The target is a UTRA domain-containing protein from Bradyrhizobium.

Target sequence: PPADRDRLGVKKANKVVAITCRHSADKVPFAVEDRLIDLSSVPDAATADFSREPPGSWLLHHVPWTEAEHTISAIVADDRAAEALAIAVGAPCLVIDRYTWRSARTITAVRLLYPGDSHRLVARFKGG

Starting nanobody binder, numbered sequentially along the chain: QVQLVESGGGLVQAGGSLRLSCTASGYALDSFTVAWYRQAPGKERELVAAITRLGSADYADSVKGRFTISRDNTKNTVSLQMDSLKPEDTAVYYCNANQLDIGKGEDEEFWGQGTQVTVSS

Predicted complex (target, then binder):
């Protein structure tokens, strides 16, 4: 289904750009994205227009990478997450954290937060 | 307070070897990317080698094949083995630890005081 993206905040510091986005389908939020981009490794991120292209897609198109680490965990919604996702404080959430490097230099870190009762990860494997 | 401490510097003849160590006190390095930088007098500081928390390493072209970076998380230590040393390797060597902190919305970075390496002809 088509998804909308609301940019909830952009903060620039000396060495990072911090971006928060809320993702919705049919006006129902399904994810909150918190992302840091390392400006020493990716200086063009300081002037990128993330309202037209999502930060993850922009990075794939503009920045080569060599390694990534995914961490999947569960947390409970704090006040901020509850408001953004339209769920109760304390509701379970699925978290995906991803760190990305290029040749031992940090590129980006992202946290994706989903309501745990309406989202799941599915993996299928074939033997042999 | 986070403290990175370098050791292993000194005077060595060209062709010799040194092993630098970087140890953190008061916290674990296991989530950080750790790098060695060097700065010779009158020159800009340059990256020498870096190692991610996954153990992948990269090197400046000028040191490839001669230097090896490694980490031992059980000892909270990152080391730089420097072989086949040349006079142009003479510099103060600095340990750097960095990571992105999603919760605070900023990077976290620490530097050591530096250790002198002098390579004589």
């Amino acid at each position: 289904p088509p998804a909308d993206r609301d940019r909830l905040g952009v903060k620039k510091a000396n060495k990072v750009v911090a971006i928060t986005c809320r993702h919705s389908a049919d006006k129902v939020p399904f994810a909150v994205e918190d992302r840091l981009i390392d400006l020493s490794s990716v200086p063009d991120a300081a002037t990128a227009d993330f309202s037209r292209e999502p930060p993850g897609s922009w990075l794939l198109h503009h920045v080569p990478w060599t390694e990534a680490e995914h961490t999947i965990s569960a947390i409970v919604a704090d006040d901020r997450a509850a408001e953004a996702l339209a769920i109760a404080v304390g509701a379970p959430c699925l978290v995906i954290d991803r760190y990305t490097w290029r040749s031992a230099r940090t590129i980006t870190a992202v946290r994706l937060l989903y309501p745990g009762d309406s989202h799941r990860l599915v993996a299928r494997f074939k033997g042999g | 307070q986070v403290q990175l401490v370098e050791s292993g510097g000194g005077l060595v003849q060209a062709g010799g070897s040194l092993r630098l160590s970087c140890t953190a006190s008061g916290y674990a390095l296991d989530s950080f990317t750790v790098a060695w930088y060097r700065q010779a007098p009158g020159k800009e500081r340059e990256l020498v080698a870096a190692i991610t928390r996954l153990g992948s390493a990269d090197y400046a072209d000028s040191v490839k094949g001669r230097f090896t970076i490694s980490r031992d998380n059980t000892k909270n230590t990152v080391s730089l083995q420097m072989d086949s040393l040349k006079p142009e390797d003479t510099a103060v060597y600095y340990c750097n630890a960095n990571q992105l902190d999603i919760g605070k919305g900023e990077d976290e970075e620490f530097w050591g005081q530096g250790t002198q390496v002098t390579v004589s002809s």

However plausible they seem, all structures and binding effects here are computed predictions, not measurements.

## Trial 1: Arg53 and Asp107

Q: What happens when the binder takes Arg53 to Trp in CDR2 and Asp107 to Glu in CDR3?

A: The variant underperforms in silico against the parent sequence, the best design so far. Trp53 still lies against target Tyr99 and Trp101, but cannot make arginine's salt bridge to target Glu69. Glu107 pairs with target Arg105, yet approaches the negative Asp38. Either the lost bridge or the repulsion could be responsible.

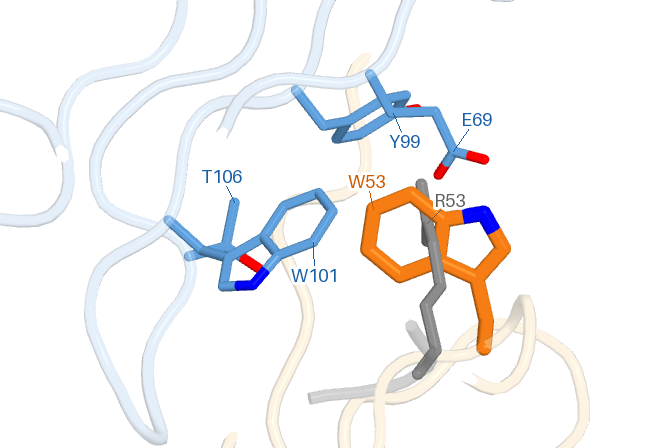
Arg53 to Trp beside target Glu69, Tyr99 and Trp101, with the old side chain gray, the new one orange and target residues blue. The close-ups each come from a single predicted structure, whose polar contacts are dashed; the text follows the consensus of the predictions, so the two can differ.

## Trial 2: Thr33 and Asp101

Q: How does the binder respond to Thr33 to Val in CDR1 and Asp101 to Asn in CDR3?

A: It performs about the same in silico, so the parent sequence stays. Valine, similar in shape to threonine, trades a hydrogen bond to target Trp101 for nonpolar contact, suggesting that the bond is dispensable. Binder residue 101 only grazes target Leu36 in either form.

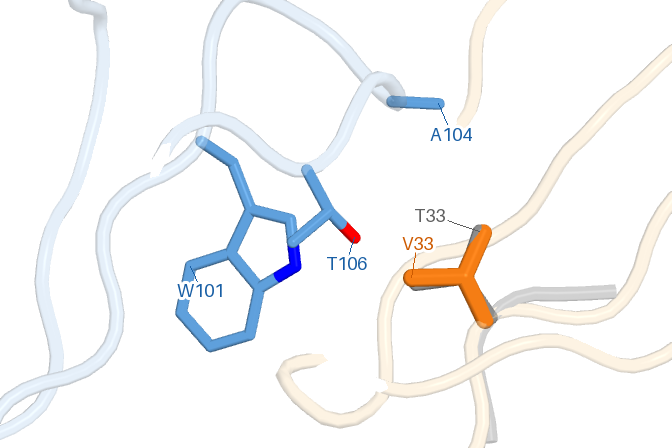
Thr33 to Val near target Trp101, Ala104 and Thr106.

## Trial 3: Ser56, Leu100 and Gly105

Q: What comes of Ser56 to Pro in CDR2, with Leu100 to Gln and Gly105 to Glu in CDR3?

A: The trio is predicted to destabilize the complex greatly. No reliable binding arrangement emerges, so only the old contacts offer clues. Leu100 rests on a strand surface formed by target Leu36, Thr106, Thr108 and Ala109, which may suit polar glutamine poorly. Proline also lacks the hydroxyl of Ser56, which hydrogen-bonds to target Glu67.

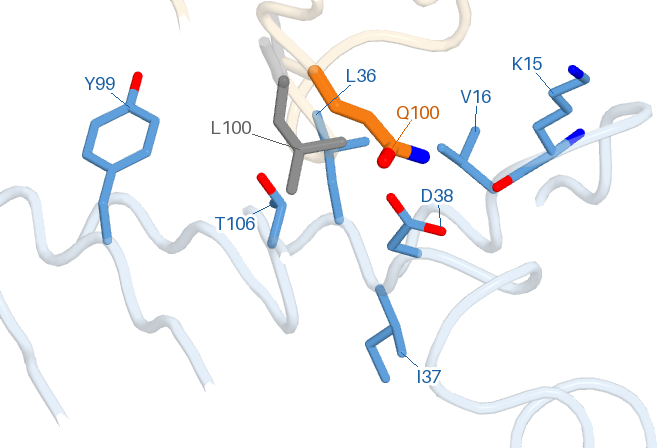
Leu100 to Gln, overlaid on the parent's pose, near target Leu36, Tyr99 and Thr106.

## Trial 4: Ala50, Leu100 and Glu106

Q: How do Ala50 to Asp in CDR2, Leu100 to Phe and Glu106 to Leu fare together?

A: They underperform badly in silico, and the binder cannot be placed with confidence. Ala50 and Glu106 only skim the target in the parent sequence. Phenylalanine may fit differently from leucine, or Asp50 may bring an unpaired charge beside target Ala104; the trial cannot separate these possibilities.

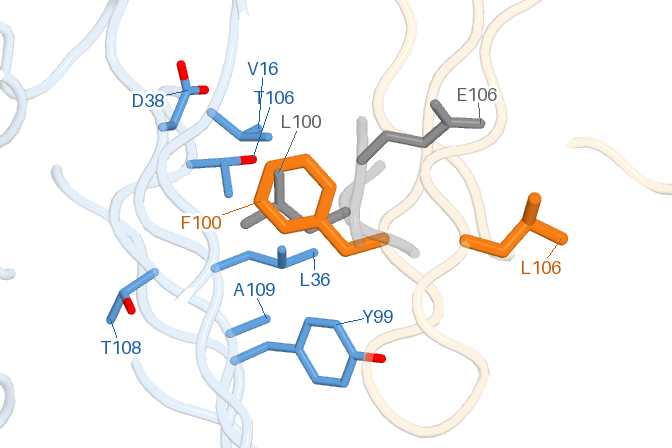
Leu100 to Phe and Glu106 to Leu, with target Val16, Leu36, Thr108 and Ala109.

## Trial 5: Ile51 and Arg53

Q: What follows from Ile51 to Asp and Arg53 to Pro, both in CDR2?

A: A large destabilization of the complex is predicted, with no trustworthy pose. Proline cannot reproduce the salt bridge to target Glu69. Ile51 hardly meets the target, but this position usually faces the nanobody's core, where a charge could unsettle the loop.

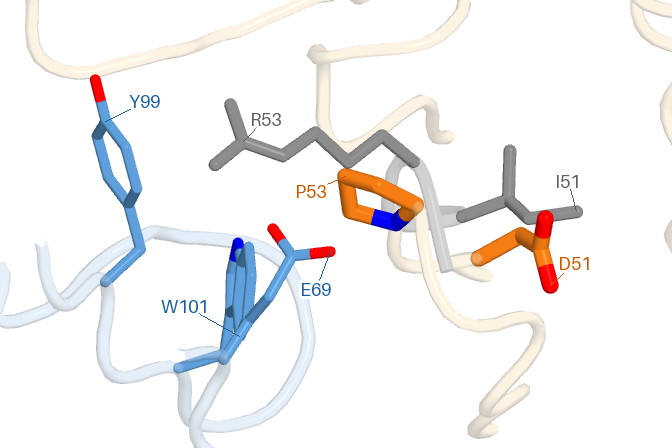
Arg53 to Pro and Ile51 to Asp, with target Glu69, Tyr99 and Trp101.

## Trial 6: Asp107 and Glu109

Q: What do Asp107 to Leu and Glu109 to Asp do in CDR3?

A: This pair outperforms in silico and becomes the parent sequence. Binder residue 107 moves from target Lys15 and Val16 to lie against Asp38, while the shorter Asp109 loses the salt bridge to target Lys15. Binder Leu47 and Ala50 gain contact with target Arg105 and Ala104, respectively. Removing a negative charge near target Asp38 may help, though neither substitution is tested alone.

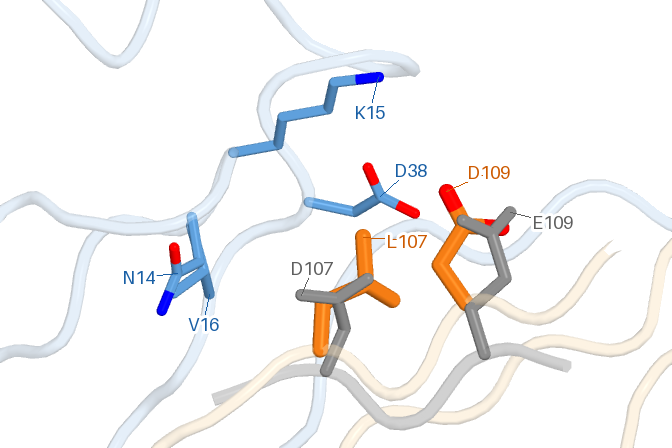
Asp107 to Leu and Glu109 to Asp near target Lys15, Val16 and Asp38.

## Trial 7: Asp58 and Ile102

Q: Where do Asp58 to Arg in CDR2 and Ile102 to Glu in CDR3 lead?

A: The complex is predicted to be destabilized. Arg58 leaves target Ser103 for hydrogen bonds with Thr66 and a salt bridge with Glu67. Glu102, however, gives up isoleucine's contacts with target Tyr99, Val110 and Arg111 and sits near the like-charged Asp97. That lost packing and repulsion plausibly outweigh the new polar bonds.

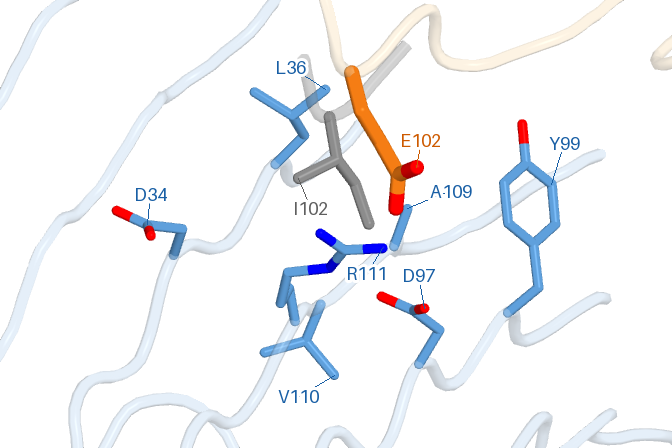
Ile102 to Glu among target Asp97, Tyr99, Val110 and Arg111.

## Trial 8: Leu54 and Leu100

Q: What is the effect of Leu54 to Arg in CDR2 with Leu100 to Asn?

A: In silico, the variant underperforms by a wide margin, and its placement is uncertain. In the parent sequence, Leu54 lies against target Glu67, Glu69 and Trp101, while Leu100 covers the patch around target Leu36. Making both polar probably removes nonpolar support from both loops at once.

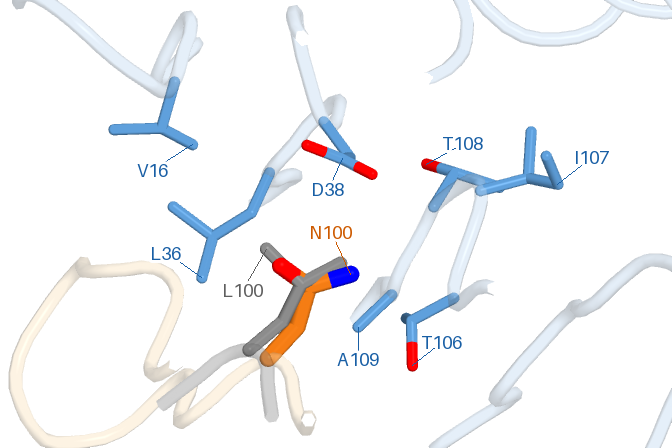
Leu100 to Asn near target Leu36, Thr106, Thr108 and Ala109.

## Trial 9: Arg53, Leu54 and Gly105

Q: How does the binder fare with Arg53 to Ala, Leu54 to Asp and Gly105 to Pro?

A: These substitutions are predicted to destabilize the complex severely, leaving no dependable pose. Alanine forfeits the bridge to target Glu69, and Asp54 would bring negative charge toward target Glu67 and Glu69. Gly105 makes little contact, but proline could restrict the shape of CDR3.

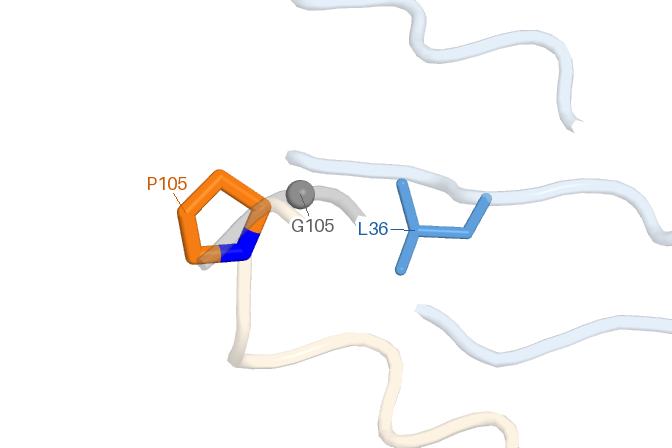
Gly105 to Pro, overlaid on the parent's pose, near target Leu36.

## Trial 10: Arg53, Leu54 and Leu100

Q: What about Arg53 to Pro, Leu54 to Arg and Leu100 to Tyr?

A: The combination underperforms in silico. Arg54 takes over the salt bridge to target Glu69 but loses leucine's contact with Trp101, and Pro53 no longer reaches target Tyr99. Tyr100 keeps leucine's partners, adds target Asp38 and Tyr99, and hydrogen-bonds to the backbone of target Ile107 and Thr108. A ring can apparently fit there, so the cost may lie in CDR2.

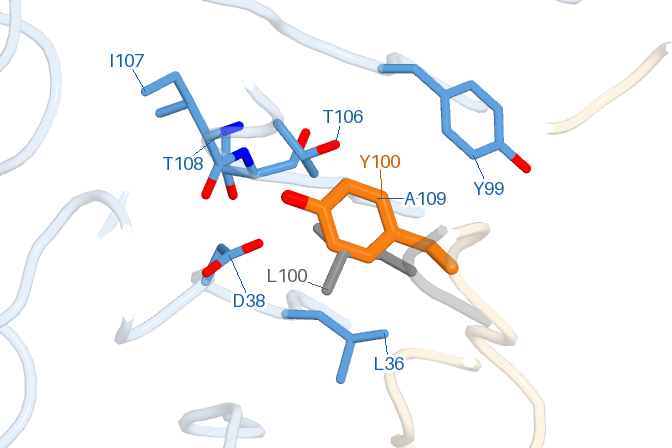
Leu100 to Tyr with target Leu36, Asp38, Tyr99, Ile107 and Thr108.

## Trial 11: Ala50 and Thr52

Q: What results from Ala50 to Leu and Thr52 to Asn in CDR2?

A: Together they are predicted to stabilize the complex, and both enter the parent sequence. Leu50 offers target Ala104 a larger nonpolar side chain. Asn52 keeps threonine's contacts with target Trp101 and Ala104 and adds a hydrogen bond to the Ser103 backbone. Binder Asp58 now hydrogen-bonds to target Ser103 and the Ala104 backbone. A closer hold on this target loop may outweigh losses elsewhere, including binder Thr33's bond to target Trp101.

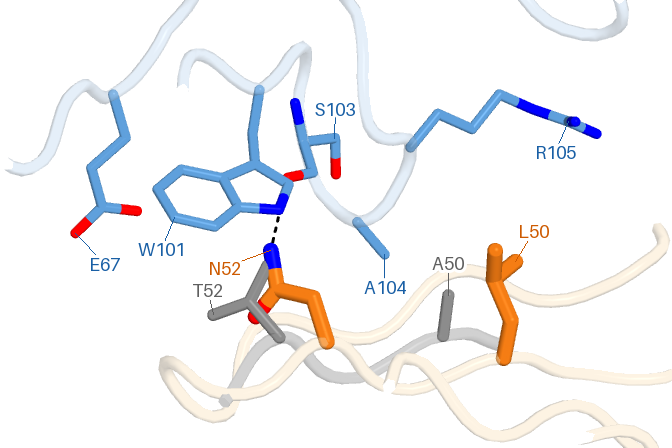
Thr52 to Asn and Ala50 to Leu beside target Trp101, Ser103 and Ala104.

## Trial 12: Asn52 and Leu54

Q: How do Asn52 to Ile and Leu54 to Lys compare with the parent sequence?

A: They underperform in silico. Ile52 touches target Glu67 and Trp101 but loses the bond to the Ser103 backbone, and binder Asp58 also releases that loop. Lys54 abandons leucine's packing and merely brushes target Glu69. An opposite charge nearby does not guarantee a salt bridge.

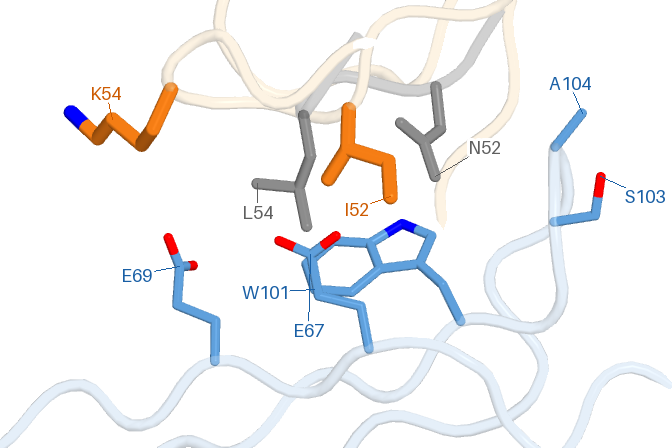
Asn52 to Ile and Leu54 to Lys near target Glu67, Glu69, Trp101 and Ser103.

## Trial 13: Asn52 and Glu106

Q: What happens with Asn52 to Tyr and Glu106 to Phe?

A: The prediction is a strongly destabilized complex. Tyr52 still hydrogen-bonds to the backbone of target Ser103, but the binder shifts: its Leu54 leaves target Glu67 and Trp101, and its Asp58 loses the bond to Ser103. Phe106 remains peripheral. Tyrosine's bulk may be what displaces CDR2.

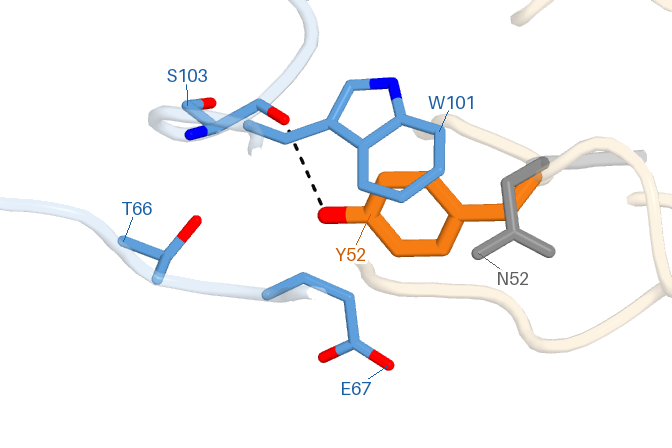
Asn52 to Tyr, with the old binder overlaid on the new pose, near target Glu67, Trp101 and Ser103.

## Trial 14: Arg53 and Leu54

Q: What does Arg53 to Pro do when paired with Leu54 to Trp?

A: The pair underperforms heavily in silico. Trp54 spreads across target Glu67, Ala68, Glu69 and Trp101, but Pro53 loses the Glu69 salt bridge and the Tyr99 contact. Binder Leu100 also loses its backbone hydrogen bond to target Tyr99. Broader packing does not seem to replace these specific interactions.

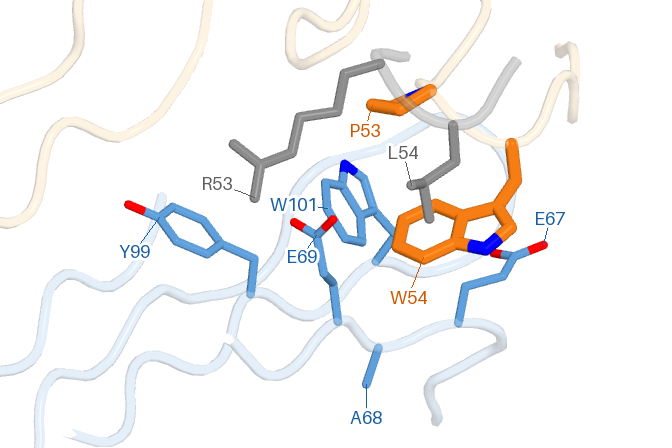
Leu54 to Trp and Arg53 to Pro with target Glu67, Glu69, Tyr99 and Trp101.

## Trial 15: Arg53, Asp58 and Leu107

Q: What is the outcome of Arg53 to Asn, Asp58 to Tyr and Leu107 to Ala?

A: They are predicted to destabilize the complex. Asn53 retains only target Trp101, Tyr58 drops aspartate's hydrogen bonds to target Ser103 and Ala104, and Ala107 loses target Lys15, where leucine rests in the current parent sequence. Every substitution gives something up, so the cost may be shared.

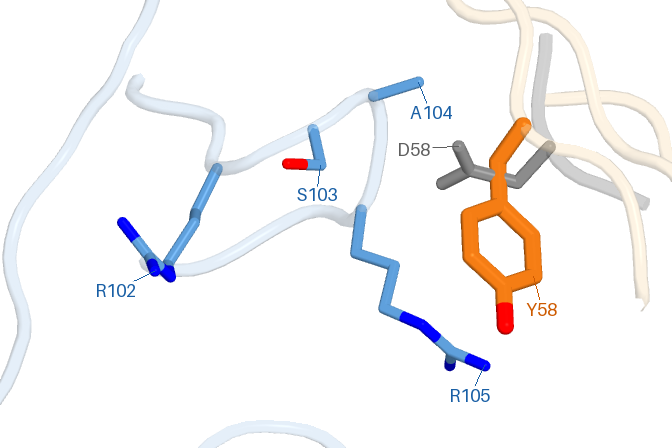
Asp58 to Tyr beside target Ser103, Ala104 and Arg105.

## Trial 16: Leu50 and Arg53

Q: How does the binder take to Leu50 to His and Arg53 to His?

A: It underperforms in silico. His50 gains a hydrogen bond to target Ser103, but binder Asn52 loses its own. His53 misses target Tyr99 and offers Glu69 only a hydrogen bond. Shorter and mostly uncharged, histidine is probably a weak stand-in for arginine here.

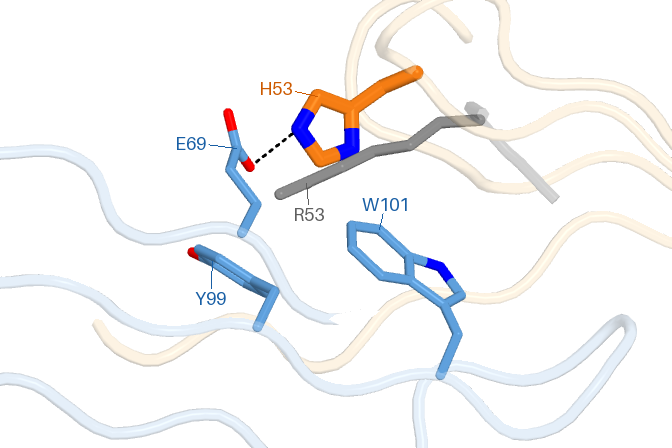
Arg53 to His near target Glu69, Tyr99 and Trp101.

## Trial 17: Ile51, Asp58 and Asp101

Q: What comes of Ile51 to Met, Asp58 to Glu and Asp101 to Asn?

A: The variant outperforms the parent sequence in silico, and all three substitutions are kept. The longer Glu58 exchanges hydrogen bonds with target Ser103 and Ala104 for a salt bridge with Arg105. Binder Ser56 gains contact with target Ala104, and Leu107 with target Val16. Met51 makes no lasting target contact and Asn101 stays marginal, making Glu58 the likeliest contributor, though it is not isolated.

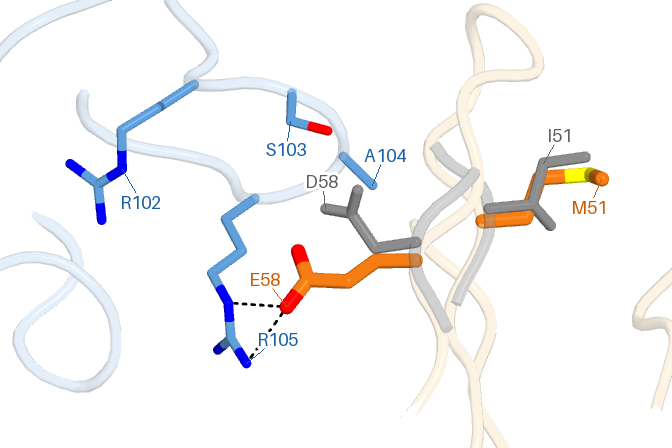
Asp58 to Glu and Ile51 to Met, with target Ser103, Ala104 and Arg105.

## What the target wants

The best design combines the substitutions of trials 6, 11 and 17. It far outperforms the starting binder in silico, with a confidently predicted interface.

Final sequence: QVQLVESGGGLVQAGGSLRLSCTASGYALDSFTVAWYRQAPGKERELVALMNRLGSAEYADSVKGRFTISRDNTKNTVSLQMDSLKPEDTAVYYCNANQLNIGKGELEDFWGQGTQVTVSS

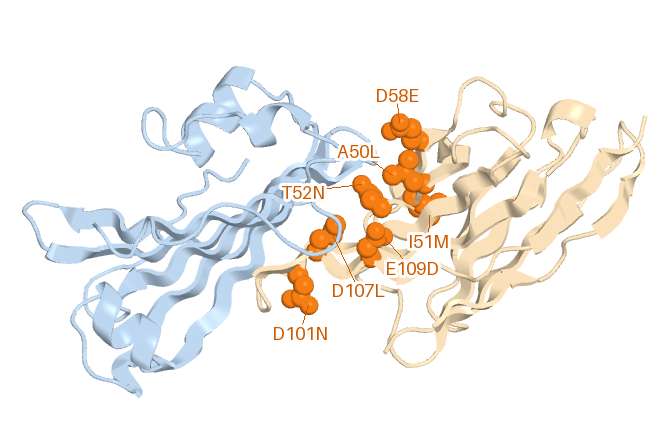
The final complex, with the target pale blue, the binder pale orange and side chains that differ from the start as orange spheres.

In CDR2, the predictions favor a long, positive Arg53, bridging to target Glu69 while lying against Tyr99 and Trp101, with nonpolar Leu54 beside it. Every variant replacing either fares worse, although always with other substitutions present. Along the target loop at Ser103 and Ala104, they favor nonpolar Leu50, a compact hydrogen-bonding Asn52, and an acidic Glu58 that reaches target Arg105.

In CDR3, they favor hydrophobic Leu100 and Ile102 on the target strands around Leu36 and Ala109, with both backbones hydrogen-bonded to target Tyr99. At the edge, Leu107 lies against target Lys15 and Val16, and Asp109 forms a salt bridge with Lys15 in the final model.

The predictions argue against polar replacements for binder Leu54, Leu100 or Ile102, proline in these loops, a bulky ring at binder position 52, and acidic side chains close to target Asp38 or Asp97.